The starting design is an 82-residue minibinder that lays its second and third helices across strands and loops of a bacterial cupin. All structures and binding outcomes described here come from computational prediction, and none is measured.

Target sequence: MLQKLKEIKPKEIIEGYFGKFFHGRNMTIAFWNVKKNSKIPKHNHVHEQCLYVKKGSFKLIMDGKTMKVNENELVFIPSKKPHAGVAITDCELIDIFSPNRTEYSNS

Starting design: NRPPKPLTRRQRRRARRARRIARRALRRARRRARRGAPPPIAVATLIDNLEQVLADIDETLASGRALPEELQVLLDWVEAQQ

The predicted pose of the binder on its target:
């Protein structure tokens, strides 16, 4: 099933985070445009998460460490691992979640 | 990676103020959620974030310690919710 991102209307889920979402039965892909200096506070969730930086630089705070995730770098966030983040630049991010992340679907 | 550090007096003051801001923001978000059924995903996400942030602030004030980088992001984010 072909999906064209240009045809998906972005949603601002968190201030400065504009997301487009595809949900499978067992996974969610989120495509983010994130404004520079936008923040996501420390939180956790049951989903395993891979955070890939397609463009820009993103600061991830996890395990008491600050990690600068640069373009073409990926970080794995285990289930229920607390993490926070800050966009260092304007970013294009891709998140992969498993299981699917139902709160990003409209219900 | 460094262990949590004692809060400064300034950080403790900011954290208490942030708790008040987050509580007000949470009440506003919950009212918005009741007006729509089901609530918009952005409102539901905000509520979840605020609930987790409030738990974190309470824990931070109770322990009197925080990881500086985590505390900075938390306080900056909450202050933007005014």
């Amino acid at each position: 099933m072909l999906q064209k991102l240009k045809e998906i209307k972005p949603k601002e889920i968190i201030e400065g985070y504009f997301g487009k979402f595809f949900h499978g039965r067992n996974m969610t892909i989120a495509f983010w445009n994130v404004k520079k200096n936008s923040k996501i506070p420390k939180h956790n969730h049951v989903h395993e998460q891979c955070l890939y930086v397609k463009k820009g630089s993103f600061k991830l705070i996890m395990d008491g460490k600050t990690m600068k995730v640069n373009e073409n770098e990926l970080v794995f966030i285990p289930s229920k691992k607390p993490h926070a983040g800050v966009a260092i630049t304007d970013c294009e991010l891709i998140d992969i979640f498993s299981p699917n992340r139902t709160e990003y679907s409209n219900s | 990676n460094r262990p949590p550090k004692p809060l400064t007096r300034r950080q403790r003051r900011r954290a208490r103020r942030a708790r008040r801001i987050a509580r007000r923001a949470l009440r506003r978000a919950r009212r918005r959620a009741r007006r729509g059924a089901p609530p918009p995903i952005a409102v539901a996400t905000l509520i979840d974030n605020l609930e987790q942030v409030l738990a974190d602030i309470d824990e931070t004030l109770a322990s009197g310690r925080a990881l500086p980088e985590e505390l900075q992001v938390l306080l900056d984010w909450v202050e933007a919710q005014q």

Along the binder's second helix, Ile41, Ala42 and Thr45 gather around target Ile13, Asn49 and Val53 rest on target Pro41, and Gln52 lies against target His43 while hydrogen bonding to the backbone of Asn44. On the third helix, Glu70 forms a salt bridge with target Lys42, Val73 covers target Ile61 and Val86, and Asp76 and Trp77 meet target Lys39. Each step makes one mutation in the parent sequence, meaning the best design up to that point.

Step 1 changes binder Ala42 to Met, and computed binding holds level. The longer side chain stays on target Ile13 and also reaches Glu12, but the extra contact brings no evident benefit. The parent sequence keeps alanine.

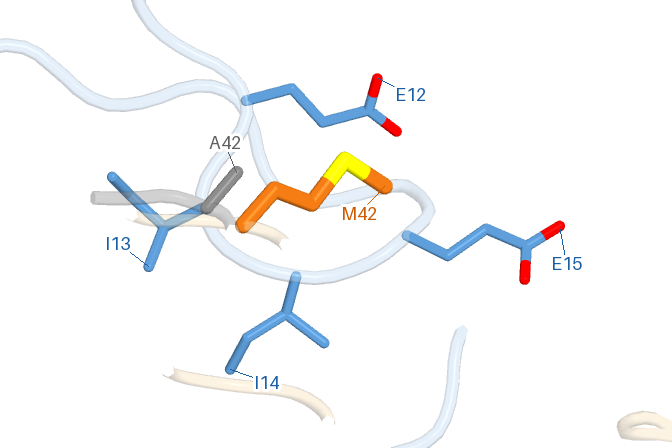
Ala42 to Met near target Glu12 and Ile13, with the old side chain in gray, the new one in orange and target residues in blue. In every panel, a dashed line is a polar contact in that particular model; only those that persist from model to model count as bonds in the text.

Step 2, Thr45 to Asn, sends computed binding sharply down. Threonine sits against target Ile13 and Ile14, whereas the asparagine variant cannot be placed reliably on the target. A polar amide is probably a poor substitute for threonine's methyl-bearing branch beside these isoleucines. Thr45 stays.

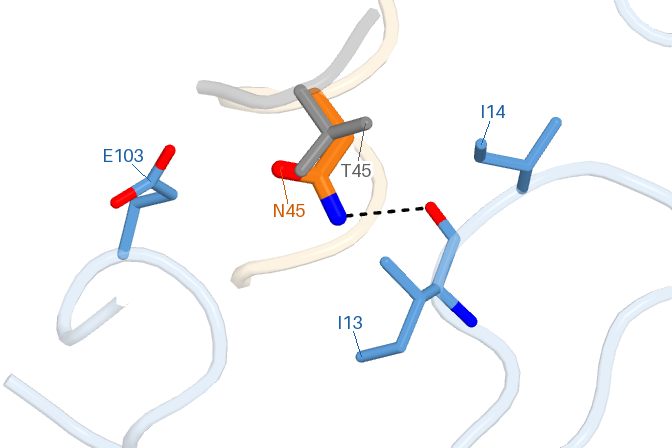
Thr45 to Asn, with target Ile13, Ile14 and Glu103.

With Glu70 to Asp in step 3, computed binding goes far down. Aspartate keeps the salt bridge to target Lys42 but loses the packing against Ile61. Binder Val73 and Asp76 also come away from target Val86 and Lys39, although binder Leu67 gains contact with target Gly64. One reading is that the shorter side chain holds its salt bridge at the cost of shifting the third helix. The mutation is dropped.

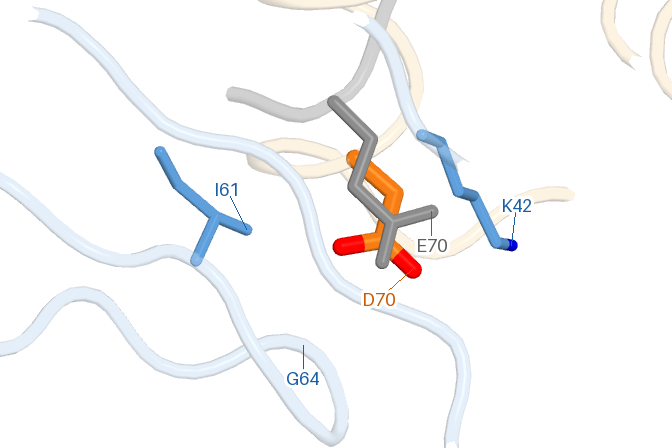
Glu70 to Asp, with target Lys42, Ile61 and Gly64.

Step 4 takes Asn49 to Phe, and computed binding goes down steeply. Asparagine rests on target Pro41, but with phenylalanine no dependable binding arrangement emerges. The rigid ring may be too bulky for this spot on the second helix, and the parent sequence is unchanged.

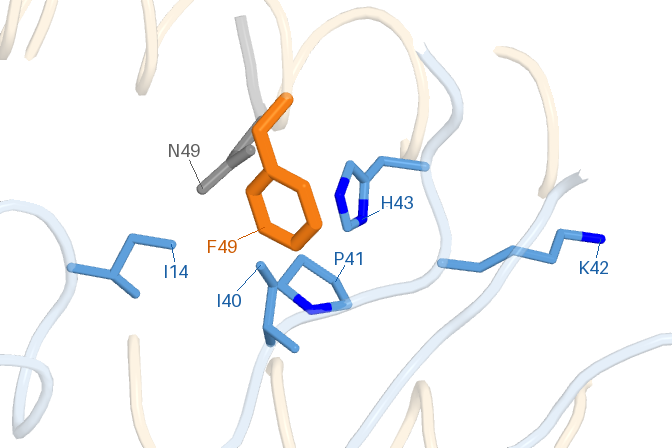
Asn49 to Phe, overlaid on the parent's pose, with target Ile14, Ile40, Pro41 and His43.

Trp77 to Ile, in step 5, brings computed binding a long way down. Tryptophan spans target Lys39 and Pro41, and without it the binder's position becomes uncertain. A broad indole can cover both a lysine's carbon chain and a proline ring, which compact isoleucine probably cannot. Trp77 is retained.

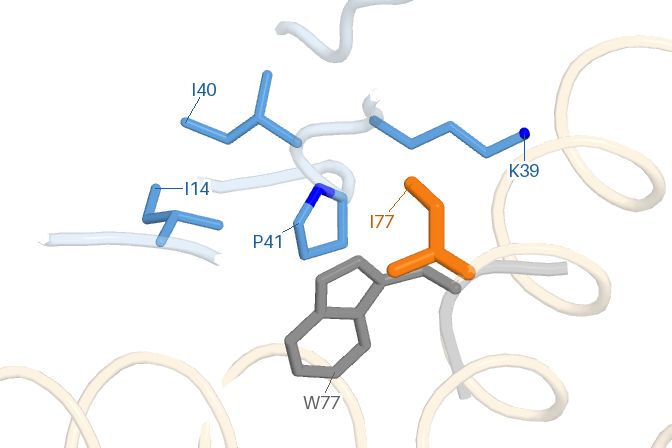
Trp77 to Ile, overlaid on the parent's pose, with target Ile14, Lys39, Ile40 and Pro41.

Step 6 changes Asp56 to Thr, and computed binding goes up. At this second-helix position, either residue only grazes target Lys42. Elsewhere, binder Glu70 now packs against that lysine, and binder Val73 trades target Ile61 for Lys39. The gain may come from this resettling or from removing a negative charge, since the direct contacts do not explain it. Thr56 enters the parent sequence.

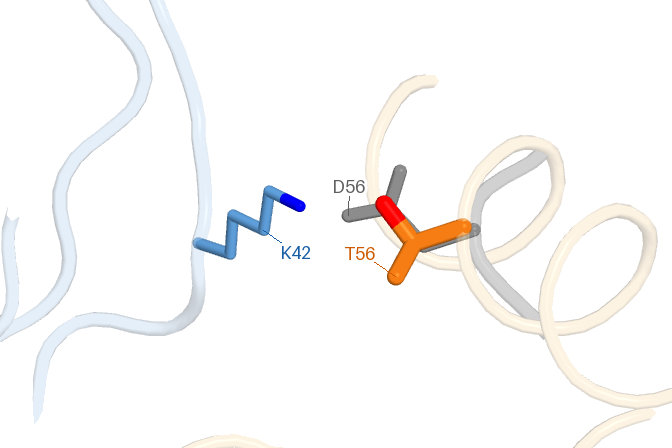
Asp56 to Thr, beside target Lys42.

Step 7, Asn1 to Asp, leaves computed binding about where it is. The binder's terminal asparagine skims target Asp63, Gly64 and Lys65, and aspartate skims only Asp63. Such loose contact presumably makes the added charge unimportant. Asn1 remains.

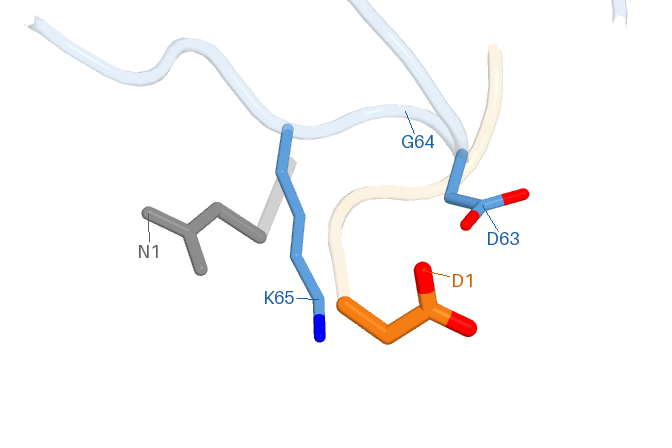
Asn1 to Asp, with target Asp63, Gly64 and Lys65.

In step 8, Glu70 to Leu drives computed binding far down. Glutamate both lies against target Lys42 and pairs with its charge, while the leucine variant has no trustworthy placement. A branched hydrophobic group may fit poorly beside the lysine, though this step cannot separate that from the loss of the salt bridge. Glu70 stays.

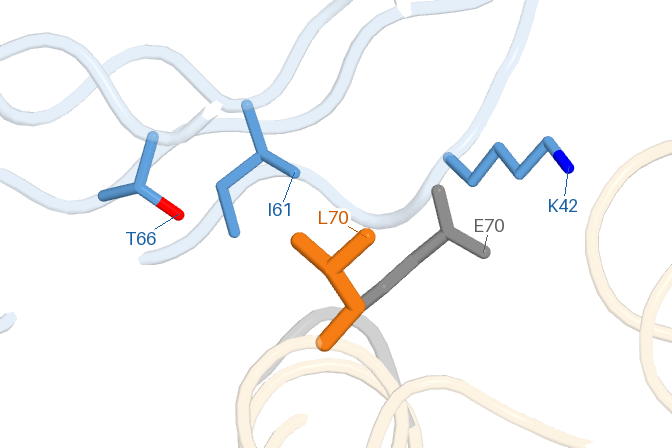
Glu70 to Leu, overlaid on the parent's pose, with target Lys42, Ile61 and Thr66.

Step 9 turns Thr56 to Glu, and computed binding goes down. Where threonine hardly reaches target Lys42, glutamate packs against it and forms a salt bridge, and binder Asn49 and Val73 pick up target Pro41 and Ile61, respectively. These added contacts do not account for the decline. Both acidic residues fare worse than threonine, which suggests that negative charge is unwelcome here. The parent sequence keeps Thr56.

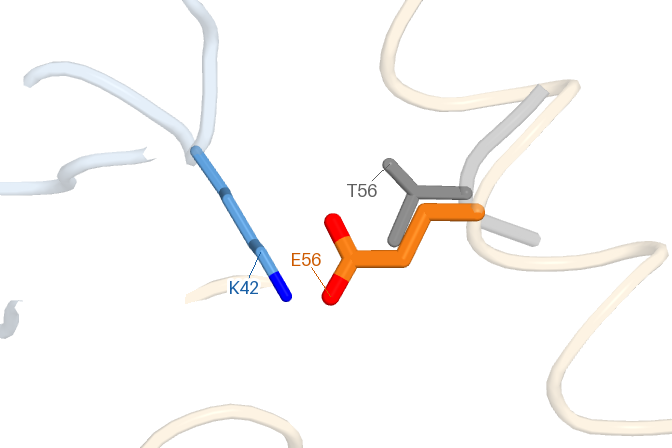
Thr56 to Glu, beside target Lys42.

With Leu67 to Asp in step 10, computed binding goes up. This binder loop residue sits at the rim of the interface, where leucine brushes target Gly64 and aspartate brushes Ile61 and Gly64. The clearer change is at binder Arg2, which settles against target Gly64 and Lys65. The benefit may therefore be indirect, with a polar residue suiting the loop and helping the N-terminus approach. Asp67 is carried forward.

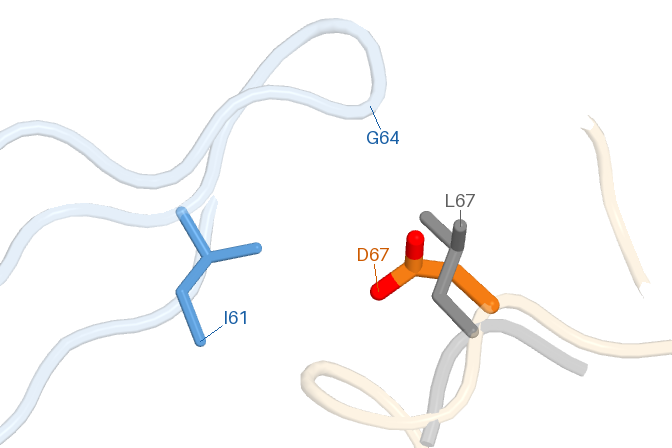
Leu67 to Asp, with target Ile61 and Gly64.

Step 11 changes Asn49 to Leu, and computed binding goes up. In this parent, asparagine makes only glancing contact with target Ile14. Leucine nestles among target Ile14, Ile40 and His43, although binder Thr45 gives up its own contact with Ile14. Taken with the phenylalanine result, this suggests a largely nonpolar hollow with room for a medium aliphatic side chain. Leu49 joins the parent sequence.

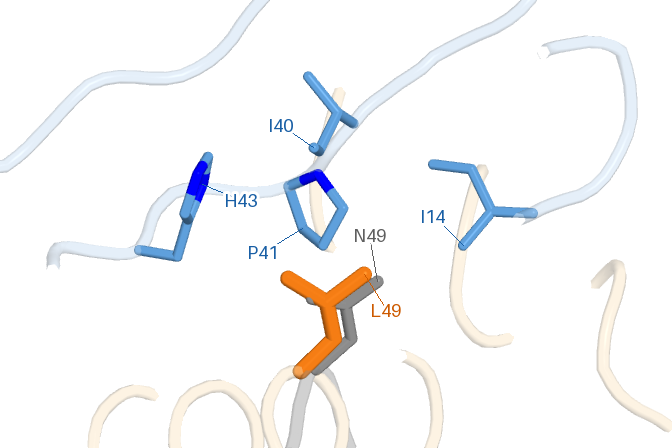
Asn49 to Leu, with target Ile14, Ile40, Pro41 and His43.

Arg2 to Asn, in step 12, makes little difference to computed binding. Both residues hydrogen bond to target Thr66 and pair backbone to backbone with Gly64. Asparagine adds packing against Gly64, while binder Asn1 loses its packing against target Lys65. The backbone bond needs no particular side chain, which may explain the tolerance. Arg2 is kept.

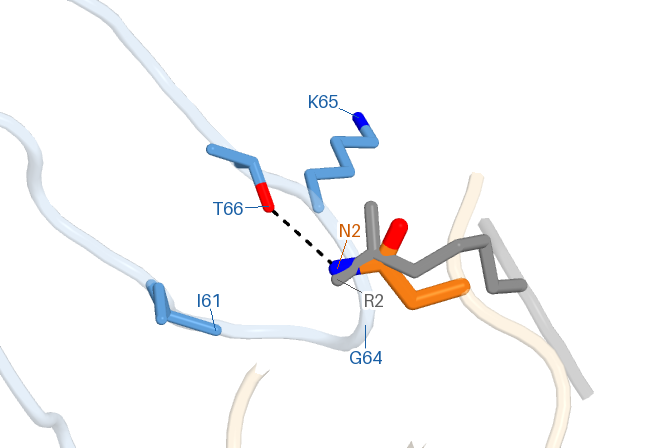
Arg2 to Asn, with target Gly64, Lys65 and Thr66.

Step 13 shortens Glu69 to Asp, and computed binding stays steady. This third-helix residue hydrogen bonds to target Thr66 at either length, and aspartate also lies against Ile61. Binder Arg2 gains a hydrogen bond to the backbone of target Gly64. Either acid appears to serve, and the parent sequence is left as it is.

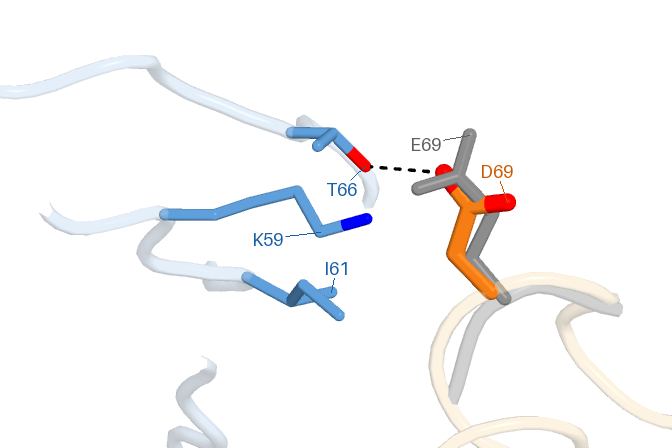
Glu69 to Asp, with target Lys59, Ile61 and Thr66.

In step 14, Glu70 to Ala leaves computed binding essentially unchanged. Alanine gives up the salt bridge and packing with target Lys42 and only skirts Ile61, so the salt bridge seems dispensable in this parent. Aspartate and leucine, which share a branched shape, may have suffered from awkward fit. Alternatively, the mutations adopted since then may cushion the loss. Glu70 remains.

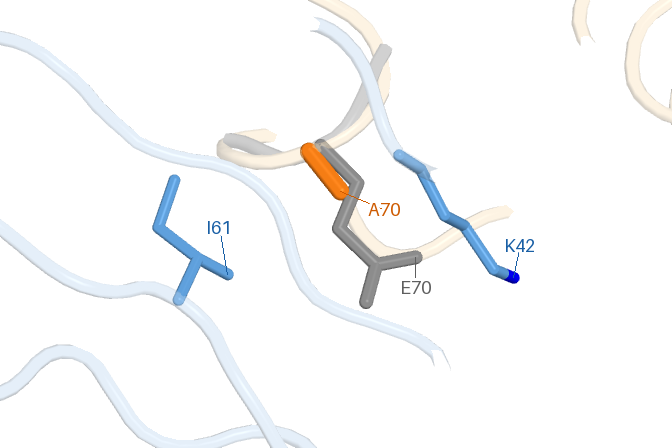
Glu70 to Ala, with target Lys42 and Ile61.

Step 15 takes Ile41 to Gln, with no real movement in computed binding. Glutamine preserves isoleucine's contacts with target Ile13 and Tyr104, reaches Phe21, and hydrogen bonds to the Tyr104 backbone, while its own backbone bonds to target Ser107. The cost of taking polar groups out of water may offset the new bonds. The mutation is not adopted.

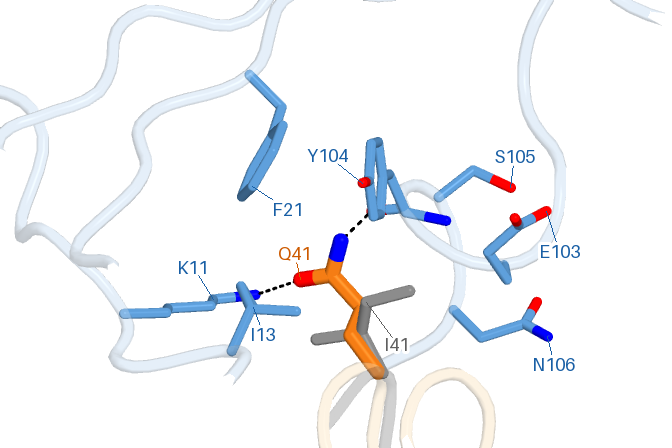
Ile41 to Gln, with target Ile13, Phe21 and Tyr104.

With Ala42 to Arg in step 16, computed binding is about the same. Arginine leaves target Ile13 to lie along Glu12 and form a salt bridge with it, and binder Thr45 regains target Ile14. As with methionine, reaching Glu12 seems to be worth little. Ala42 stays.

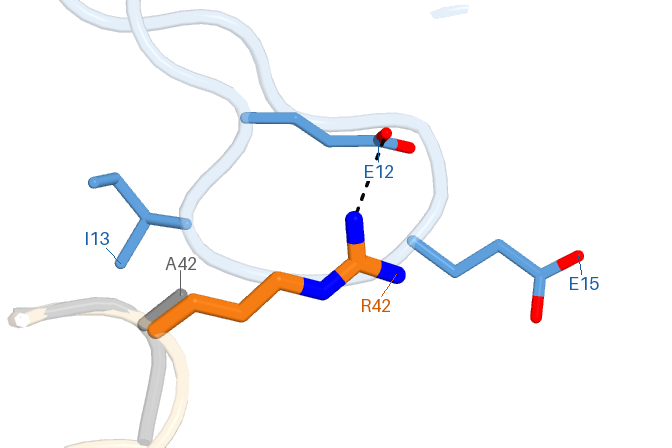
Ala42 to Arg, with target Glu12, Ile13 and Glu15.

Step 17 repeats Trp77 to Ile in the current parent sequence, and computed binding again goes far down. Once the indole over target Lys39 and Pro41 is gone, the prediction finds no settled position for the binder. The gains made elsewhere apparently cannot replace this ring, so Trp77 is kept.

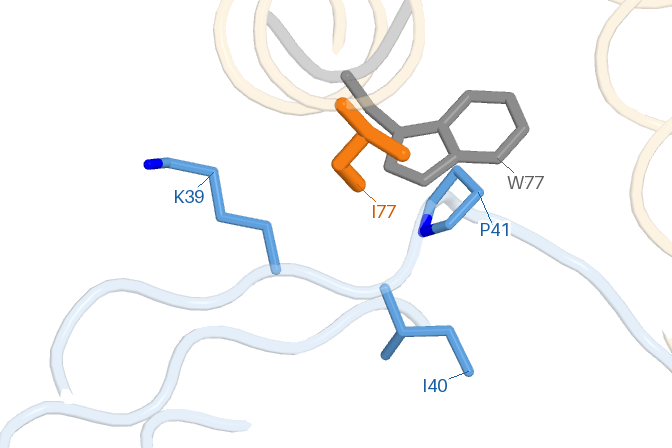
Trp77 to Ile, overlaid on the parent's pose, with target Lys39, Ile40 and Pro41.

The best design overall is the one from step 11, which combines Asp56 to Thr, Leu67 to Asp and Asn49 to Leu. Its computed binding is far above that of the starting design, and its interface is predicted with confidence.

Final design: NRPPKPLTRRQRRRARRARRIARRALRRARRRARRGAPPPIAVATLIDLLEQVLATIDETLASGRADPEELQVLLDWVEAQQ

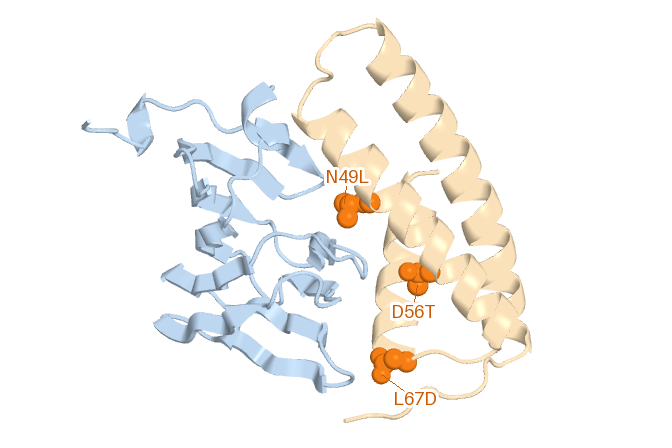
The whole final complex, with the target in pale blue, the binder in pale orange, and binder Leu49, Thr56 and Asp67 as orange spheres.

For this target, the predictions favor well-fitted nonpolar contact over the surface formed by Ile13, Ile14, Lys39, Ile40, Pro41 and His43. On the binder, that means tryptophan's broad ring at 77, a medium aliphatic side chain such as leucine at 49, and threonine over asparagine at 45. At the rim, they prefer neutral threonine at 56 and aspartate over leucine at 67. Binder Gln52, Val53, Val73 and Asp76 also line the modelled interface, but their preferences are untested. Positions 1, 2, 41, 42 and 69 accept the substitutions tried, and position 70 takes glutamate or, at least in the final design, alanine.

The predictions argue against phenylalanine at 49, isoleucine at 77, an acid at 56, and aspartate or leucine at 70. They also give little reason to pursue extra salt bridges, since neither the one added to target Glu12 nor the one added to target Lys42 raises computed binding.